Changing a minibinder against Flavobacteriales alanine racemase

The target is alanine racemase from Flavobacteriales, possibly a single domain of it.

Target sequence: MQSNWWKINPKTHIDTPFLAVYSERMKFNIEKLIASVHGDTQRLRPHIKTHKIGQVLDLFKKYKIDKVKCATIAEAELSAMHHISDVLLAYQPVGPKCNRWIQLIKKYPKTHFSTIVDSIEVAEKLAILAQENNLTLNIYLDINTGMNR

Starting binder: GKKRKIPKEKFEKTKKEAKKRFYEAADKIKNEKAKKAIKEAADILVKLPGPVKMYVRIVDSDESVDETIALKIIIKKNGKVKVEIDIIEEEDN

The two are predicted to dock like this:
Amino acid sequence: MQSNWWKINPKTHIDTPFLAVYSERMKFNIEKLIASVHGDTQRLRPHIKTHKIGQVLDLFKKYKIDKVKCATIAEAELSAMHHISDVLLAYQPVGPKCNRWIQLIKKYPKTHFSTIVDSIEVAEKLAILAQENNLTLNIYLDINTGMNR
Amino acid sequence: GKKRKIPKEKFEKTKKEAKKRFYEAADKIKNEKAKKAIKEAADILVKLPGPVKMYVRIVDSDESVDETIALKIIIKKNGKVKVEIDIIEEEDN
């Protein structure tokens, strides 16, 4: 028996029933999310969090949720490793992270990656890097066009 | 996909045509926020090198997302340009 209960022999411990209950709560929450869009999972892009990413990603695929958003390049890579087809980095990459982002896209050509940009300067830097690597850049642009002034 | 074989010169012409089409579409929209956002996005798009797909999010002053409008440039196999404007709903999980 290892220090975590995921490897416990099912015939000798209670951890297997506990894991099953945890999975049912995750399924319930995902089913409520799907109901909120009336079954149209193409409208969903749930935010993933590092501490639950593998289990959540596997359930998302089972339920045909193929779009996620994440806060770090590491989370984006893990999503691509789990074969999520559409990954949004909900954070503007700056400095060395611009090249890290482009290299991630290059590494996983089957995954559609997009990122948020907050300035035209970052958008230009990313576009230059993408062009140099023969990639199409996918960006989200936030515009605050009418709520103030 | 591997549909990015358009020469640089034709691609820049395609972006200028797409900007025109985004402006034409924006002029039909009653929502002034969306109209302004599409025009600003189109202006930015023509400044960027190489192929770029742009998704425009309309946010309010607290940075919460009111609505996401995807502006897509579709380059058909014959090189003709089509633009799409789609509303995309996202959930924060």

Every structure and binding outcome here is computed, and none has been measured.

1. V52Y, in the binder's first strand, is expected to hurt badly compared with the starting design. Val52 rests against the target's Leu137 and Ile139, in a stretch where binder and target pair strands through backbone hydrogen bonds. With tyrosine, the binder cannot be placed reliably. The large ring probably does not fit where a compact valine does, and the starting design remains the running best.

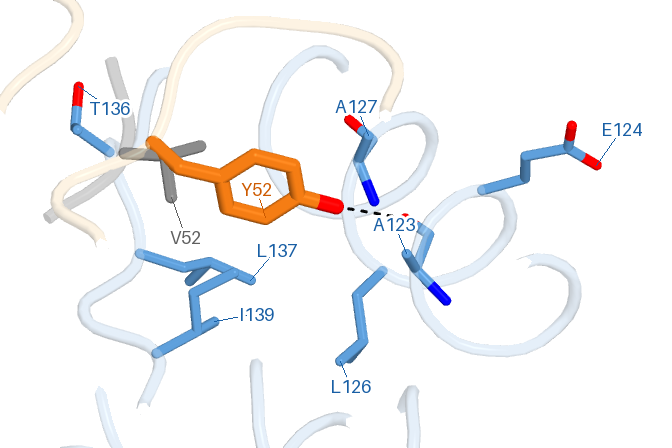
V52Y, with the old side chain in gray, the new one in orange, and target residues including Leu137 and Ile139 in blue. In every panel, a dashed line is a polar contact in that particular model; some don't hold up in repeat predictions, and the text doesn't count them.

2. With P49F, the modelled interaction gets much weaker. Pro49 sits in the binder loop leading into the first strand and touches Ala127 and Ile128 on a target helix. The phenylalanine design has no well-defined binding position. Proline restricts the backbone, so it may be shaping this loop as well as supplying a small nonpolar contact.

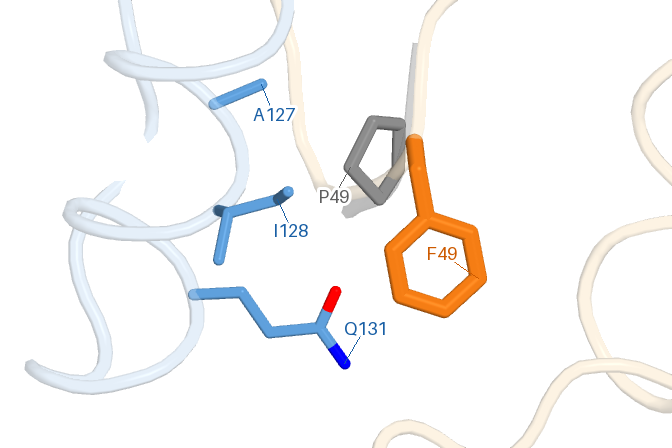
P49F beside target Ala127, Ile128 and Gln131.

3. A37L, in the binder's second helix, is predicted to diminish binding sharply. Ala37 puts its methyl group against target Ile143, and no convincing complex emerges once it becomes leucine. Both are hydrophobic, so size is the likely problem: the helix may lie too close to the target to take a longer side chain.

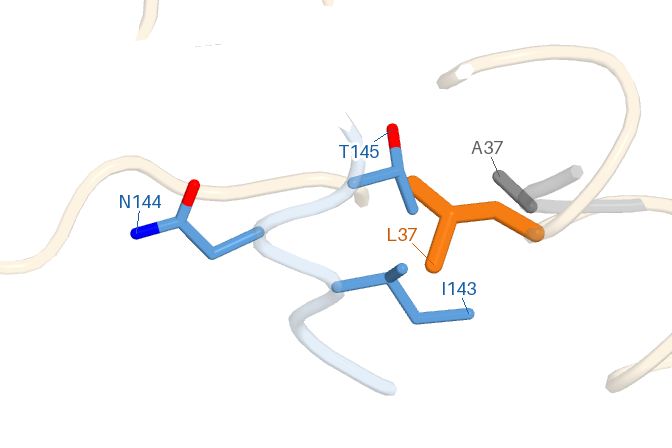
A37L laid onto the earlier pose, with target Ile143, Asn144 and Thr145.

4. K33Q and Y55E together are expected to reduce affinity greatly. Binder Lys33, in the second helix, only grazes target Thr145. Tyr55, in the first strand, lies against target His112 and Tyr140 while its backbone bonds to Ile139 and Leu141. The new design's placement is uncertain. Trading that aromatic surface for a charge looks the likelier cause, though neither change is tested alone.

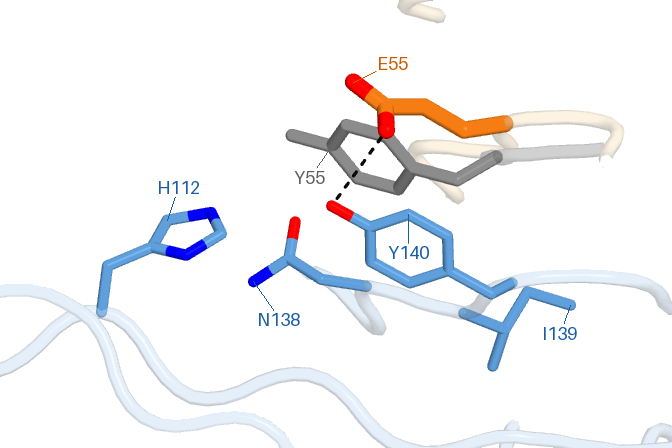
Y55E with target His112, Asn138, Ile139 and Tyr140.

5. Combining K36R with E91K makes the modelled interaction weaker. In the binder's second helix, Lys36 leans on target Thr145, whereas arginine only brushes Arg149. In its third strand, Glu91 touches target Leu44, whereas lysine finds no lasting partner. Neighbouring Glu90 swaps its salt bridge to target Arg45 for contact with Lys69. Elsewhere, binder Val52 and Tyr55 lose some packing while Lys53 and Ile88 gain some. The cost cannot be assigned to either change, and both are dropped.

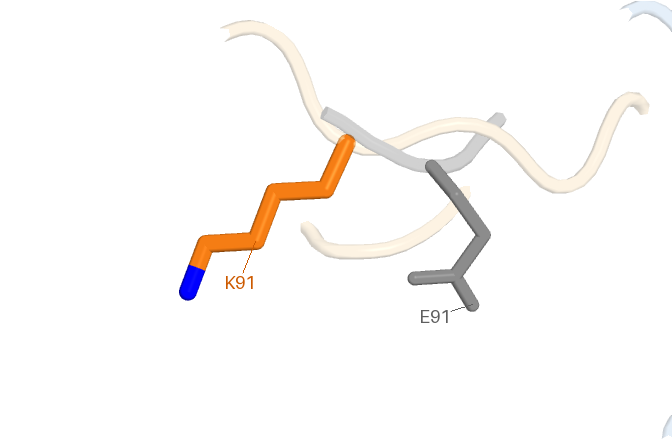
E91K, with the old binder laid onto the new pose and no target residue near enough to draw.

6. The pair V52A and E89M is expected to hurt severely, and leaves no dependable picture of the complex. Alanine trims the binder side chain that meets target Leu137 and Ile139. Methionine removes the charge that Glu89, in the third strand, uses for a salt bridge with target Arg43. Either loss could account for the result.

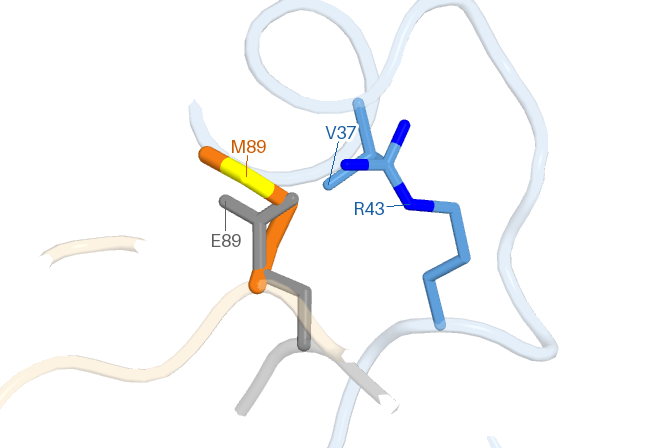
E89M laid onto the earlier pose, with target Val37 and Arg43.

7. E89R alone is predicted to diminish binding by a wide margin. It replaces the acidic partner of target Arg43 with another arginine, and the binder no longer settles in a clear position. Losing the salt bridge is a reasonable explanation in this setting, perhaps made worse by repulsion.

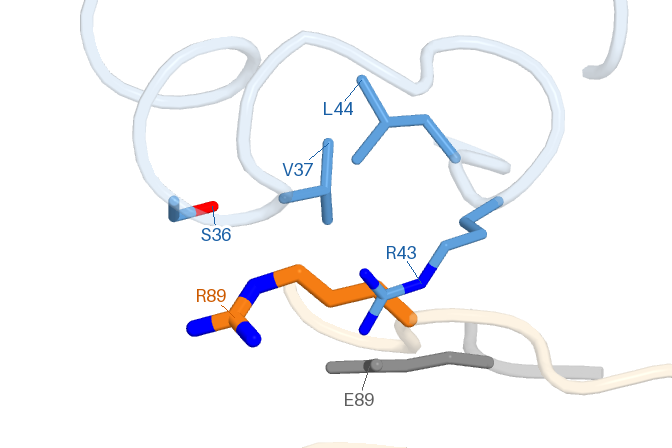
E89R near target Ser36, Val37, Arg43 and Leu44.

8. For R57N, in the binder's first strand, the modelled interaction gets far weaker. Arg57 lies along target Tyr140, forms a salt bridge with Asp142, and bonds through its backbone to Leu141 and Ile143. Asparagine could in principle keep the backbone bonds, yet it yields no reliable complex. That suggests the side chain's reach, its charge or both matter.

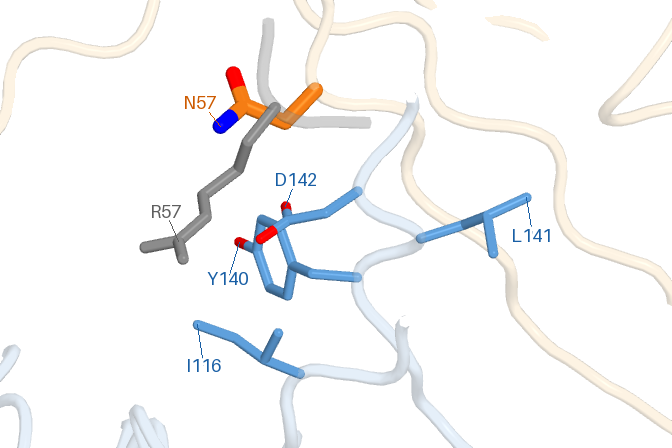
R57N with target Ile116, Tyr140, Leu141 and Asp142.

9. E89F is expected to reduce affinity steeply. Phenylalanine cannot replace the salt bridge to target Arg43, and where this design would sit is unresolved. A neutral ring fares poorly at binder position 89 just as arginine does, so losing the glutamate explains the two results more simply than repulsion alone.

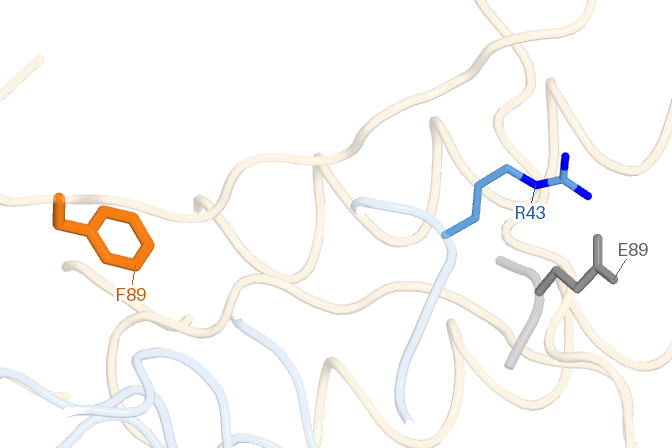
E89F laid onto the earlier pose, beside target Arg43.

10. I38L, in the binder's second helix, is predicted to boost binding greatly, and this design becomes the running best. Neither isoleucine nor leucine makes steady contact with the target here. Binder Lys53 gains contact with target Asn138 and binder Glu90 loses its salt bridge to Arg45, but both also happen in design 5, so the contacts do not explain the gain. Leucine's different branching may seat the helix better within the binder.

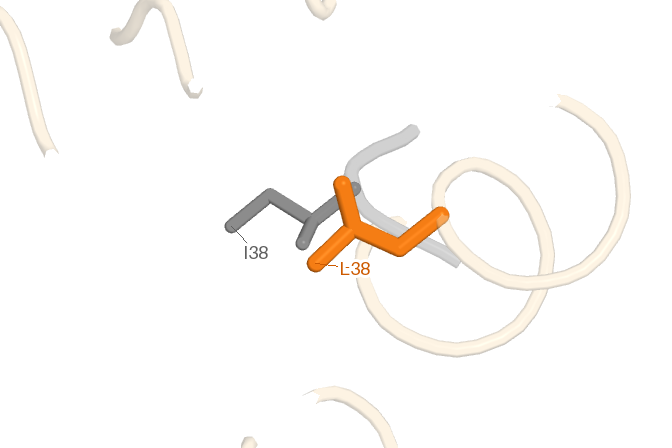
I38L, with no target residue close enough to be shown.

11. Adding I58F makes the modelled interaction stronger. Ile58, in the binder's first strand, has no consistent target partner, while phenylalanine reaches target Ile143. The larger side chain plausibly extends the hydrophobic packing beside the paired strands. The running best now carries I38L and I58F.

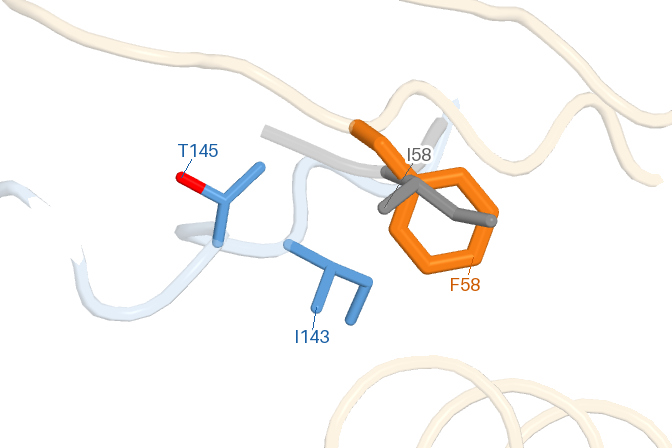
I58F with target Ile143 and Thr145.

12. P49E is expected to hurt a great deal. The binder's loop proline, which meets target Ala127 and Ile128, gives way to a flexible, charged residue, and no trustworthy arrangement is found. With an aromatic and an acidic replacement both doing badly, proline's compact shape and backbone restraint seem to be what counts.

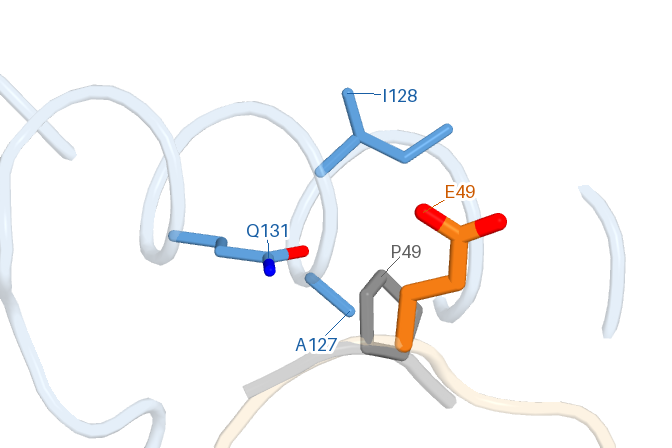
P49E beside target Ala127, Ile128 and Gln131.

13. V52L is predicted to diminish binding heavily. Leucine keeps contact with target Ile139 but leaves Leu137 for Ala123, Leu126 and Ala127, and the binder shifts. Its Ile44 moves from target Ile120 to Leu141, its Leu48 gives up Glu124 and Ala127 for Ile120, and its Pro49 picks up Glu124. Even one extra carbon apparently upsets the fit against the target helix, which agrees with the tyrosine result.

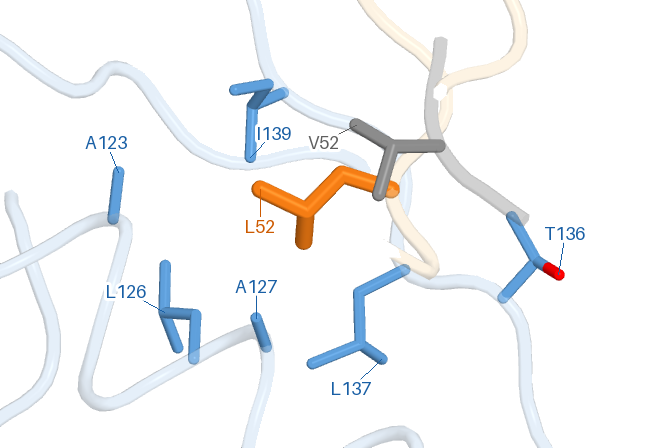
V52L among target Ala123, Leu126, Ala127, Leu137 and Ile139.

14. G1A leaves predicted binding essentially unchanged. The binder's N-terminal glycine only skims target Asn134, and alanine holds no regular contact. At the other end of the binder, Asn93 gains packing and a hydrogen bond to the backbone of target Arg45, with no evident benefit. The change is not carried forward.

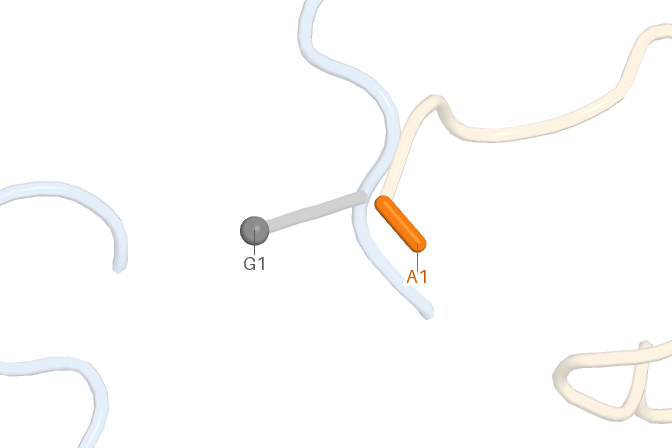
G1A, with the old binder laid onto the new pose and no target residue within drawing range.

15. With R57F, the modelled interaction gets much weaker, and the binder has no clear resting place. A ring might be able to pack against target Tyr140 as arginine does, but it cannot form the salt bridge to Asp142. Taken with R57N, this points to the charge pair as an important part of what binder Arg57 supplies.

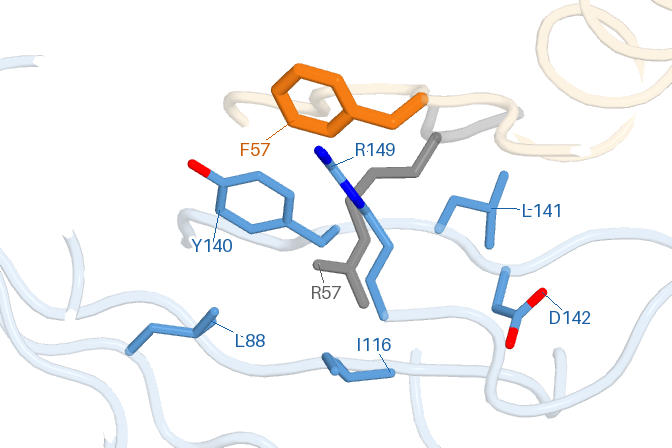
R57F with target residues including Tyr140, Asp142 and Arg149.

16. F58L plus D60A is expected to reduce affinity considerably. Binder Leu58 touches target Thr145 instead of Ile143, although binder Val56 gains contact with Ile143. In the following loop, Asp60 lightly brushes target Thr145, Met147 and Asn148, and alanine is similarly marginal near Asn144 and Thr145. A cost for losing the ring would fit design 11, but the aspartate may matter too.

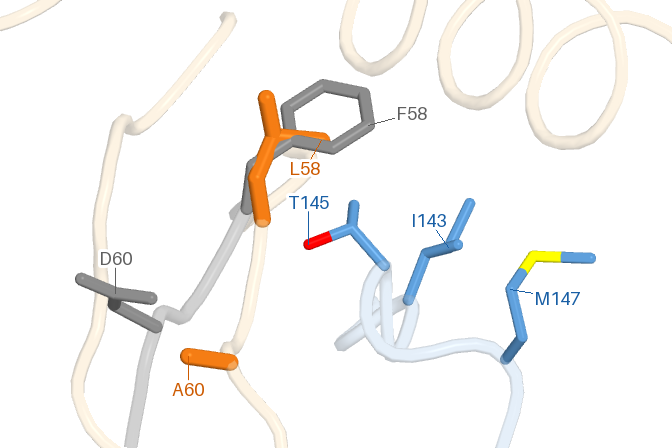
F58L and D60A with target Ile143, Thr145 and Met147.

17. I73P together with E89K is expected to enhance affinity, and both changes are kept. Binder position 73, in the second strand, has no stable target contact before or after. Glu89 has none in the running best either, so its earlier salt bridge is no longer there to lose. The binder shifts, and Lys89 lies against target Leu33, Val37 and Leu44, hydrogen-bonds to Ser36, and pairs its backbone with Arg43 and Arg45. Lysine's long hydrocarbon stem and polar tip seem suited to this mixed surface. Binder Leu38 also reaches target Ile143 and binder Tyr55 engages His112, while binder Lys33 and Leu48 let go of Thr145 and Ala127, respectively. Proline may enable the rearrangement, so neither change gets sole credit.

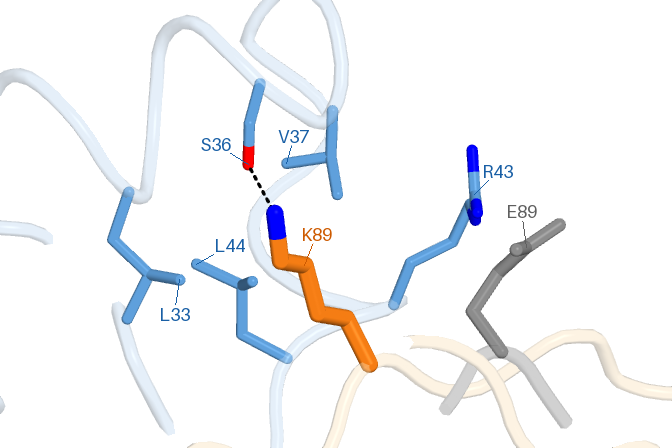
E89K, with the old binder laid onto the new pose, near target Leu33, Ser36, Val37, Arg43 and Leu44.

The best design overall is design 17, which carries I38L, I58F, I73P and E89K. Its interface is modelled with confidence, and it is predicted to bind far better than the starting design.

Final binder: GKKRKIPKEKFEKTKKEAKKRFYEAADKIKNEKAKKALKEAADILVKLPGPVKMYVRFVDSDESVDETIALKPIIKKNGKVKVEIDIIKEEDN

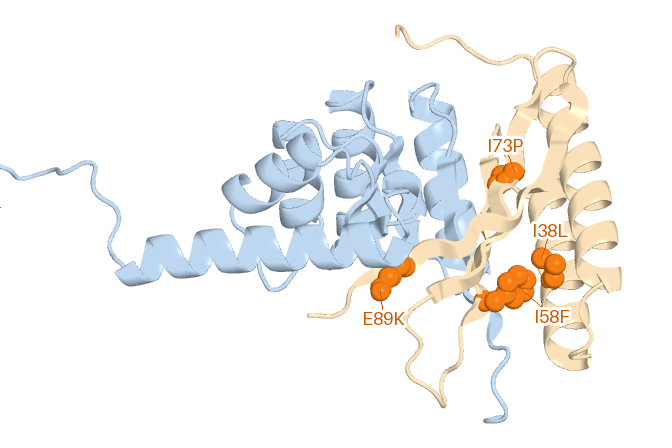
The whole final complex, with the target in pale blue, the binder in pale orange, and side chains that differ from the start as orange spheres.

The predictions favor a binder whose first strand pairs with the target backbone from Leu137 to Thr145. Along that strand they favor a compact valine at 52 against target Leu137 and Ile139, a tyrosine at 55 against His112 and Tyr140, an arginine at 57 for Asp142, and a phenylalanine at 58 over Ile143. The case for Tyr55 rests on its contacts and a double change.

Around that strand, the preferred binder residues are a small alanine at 37 facing target Ile143, a leucine at 38, and a proline at 49 against target Ala127 and Ile128. The third strand offers a second anchor whose needs depend on context. Glutamate at 89 is favored while it pairs with target Arg43, whereas lysine, tested only alongside Pro73, suits the shifted arrangement against Leu33, Val37 and Leu44.

The predictions argue against adding bulk at binder positions 37 or 52, replacing Pro49, or removing the charge at 57. Conservative changes deserve individual attention as well, since a swap to leucine is expected to help greatly at 38 and hurt badly at 52.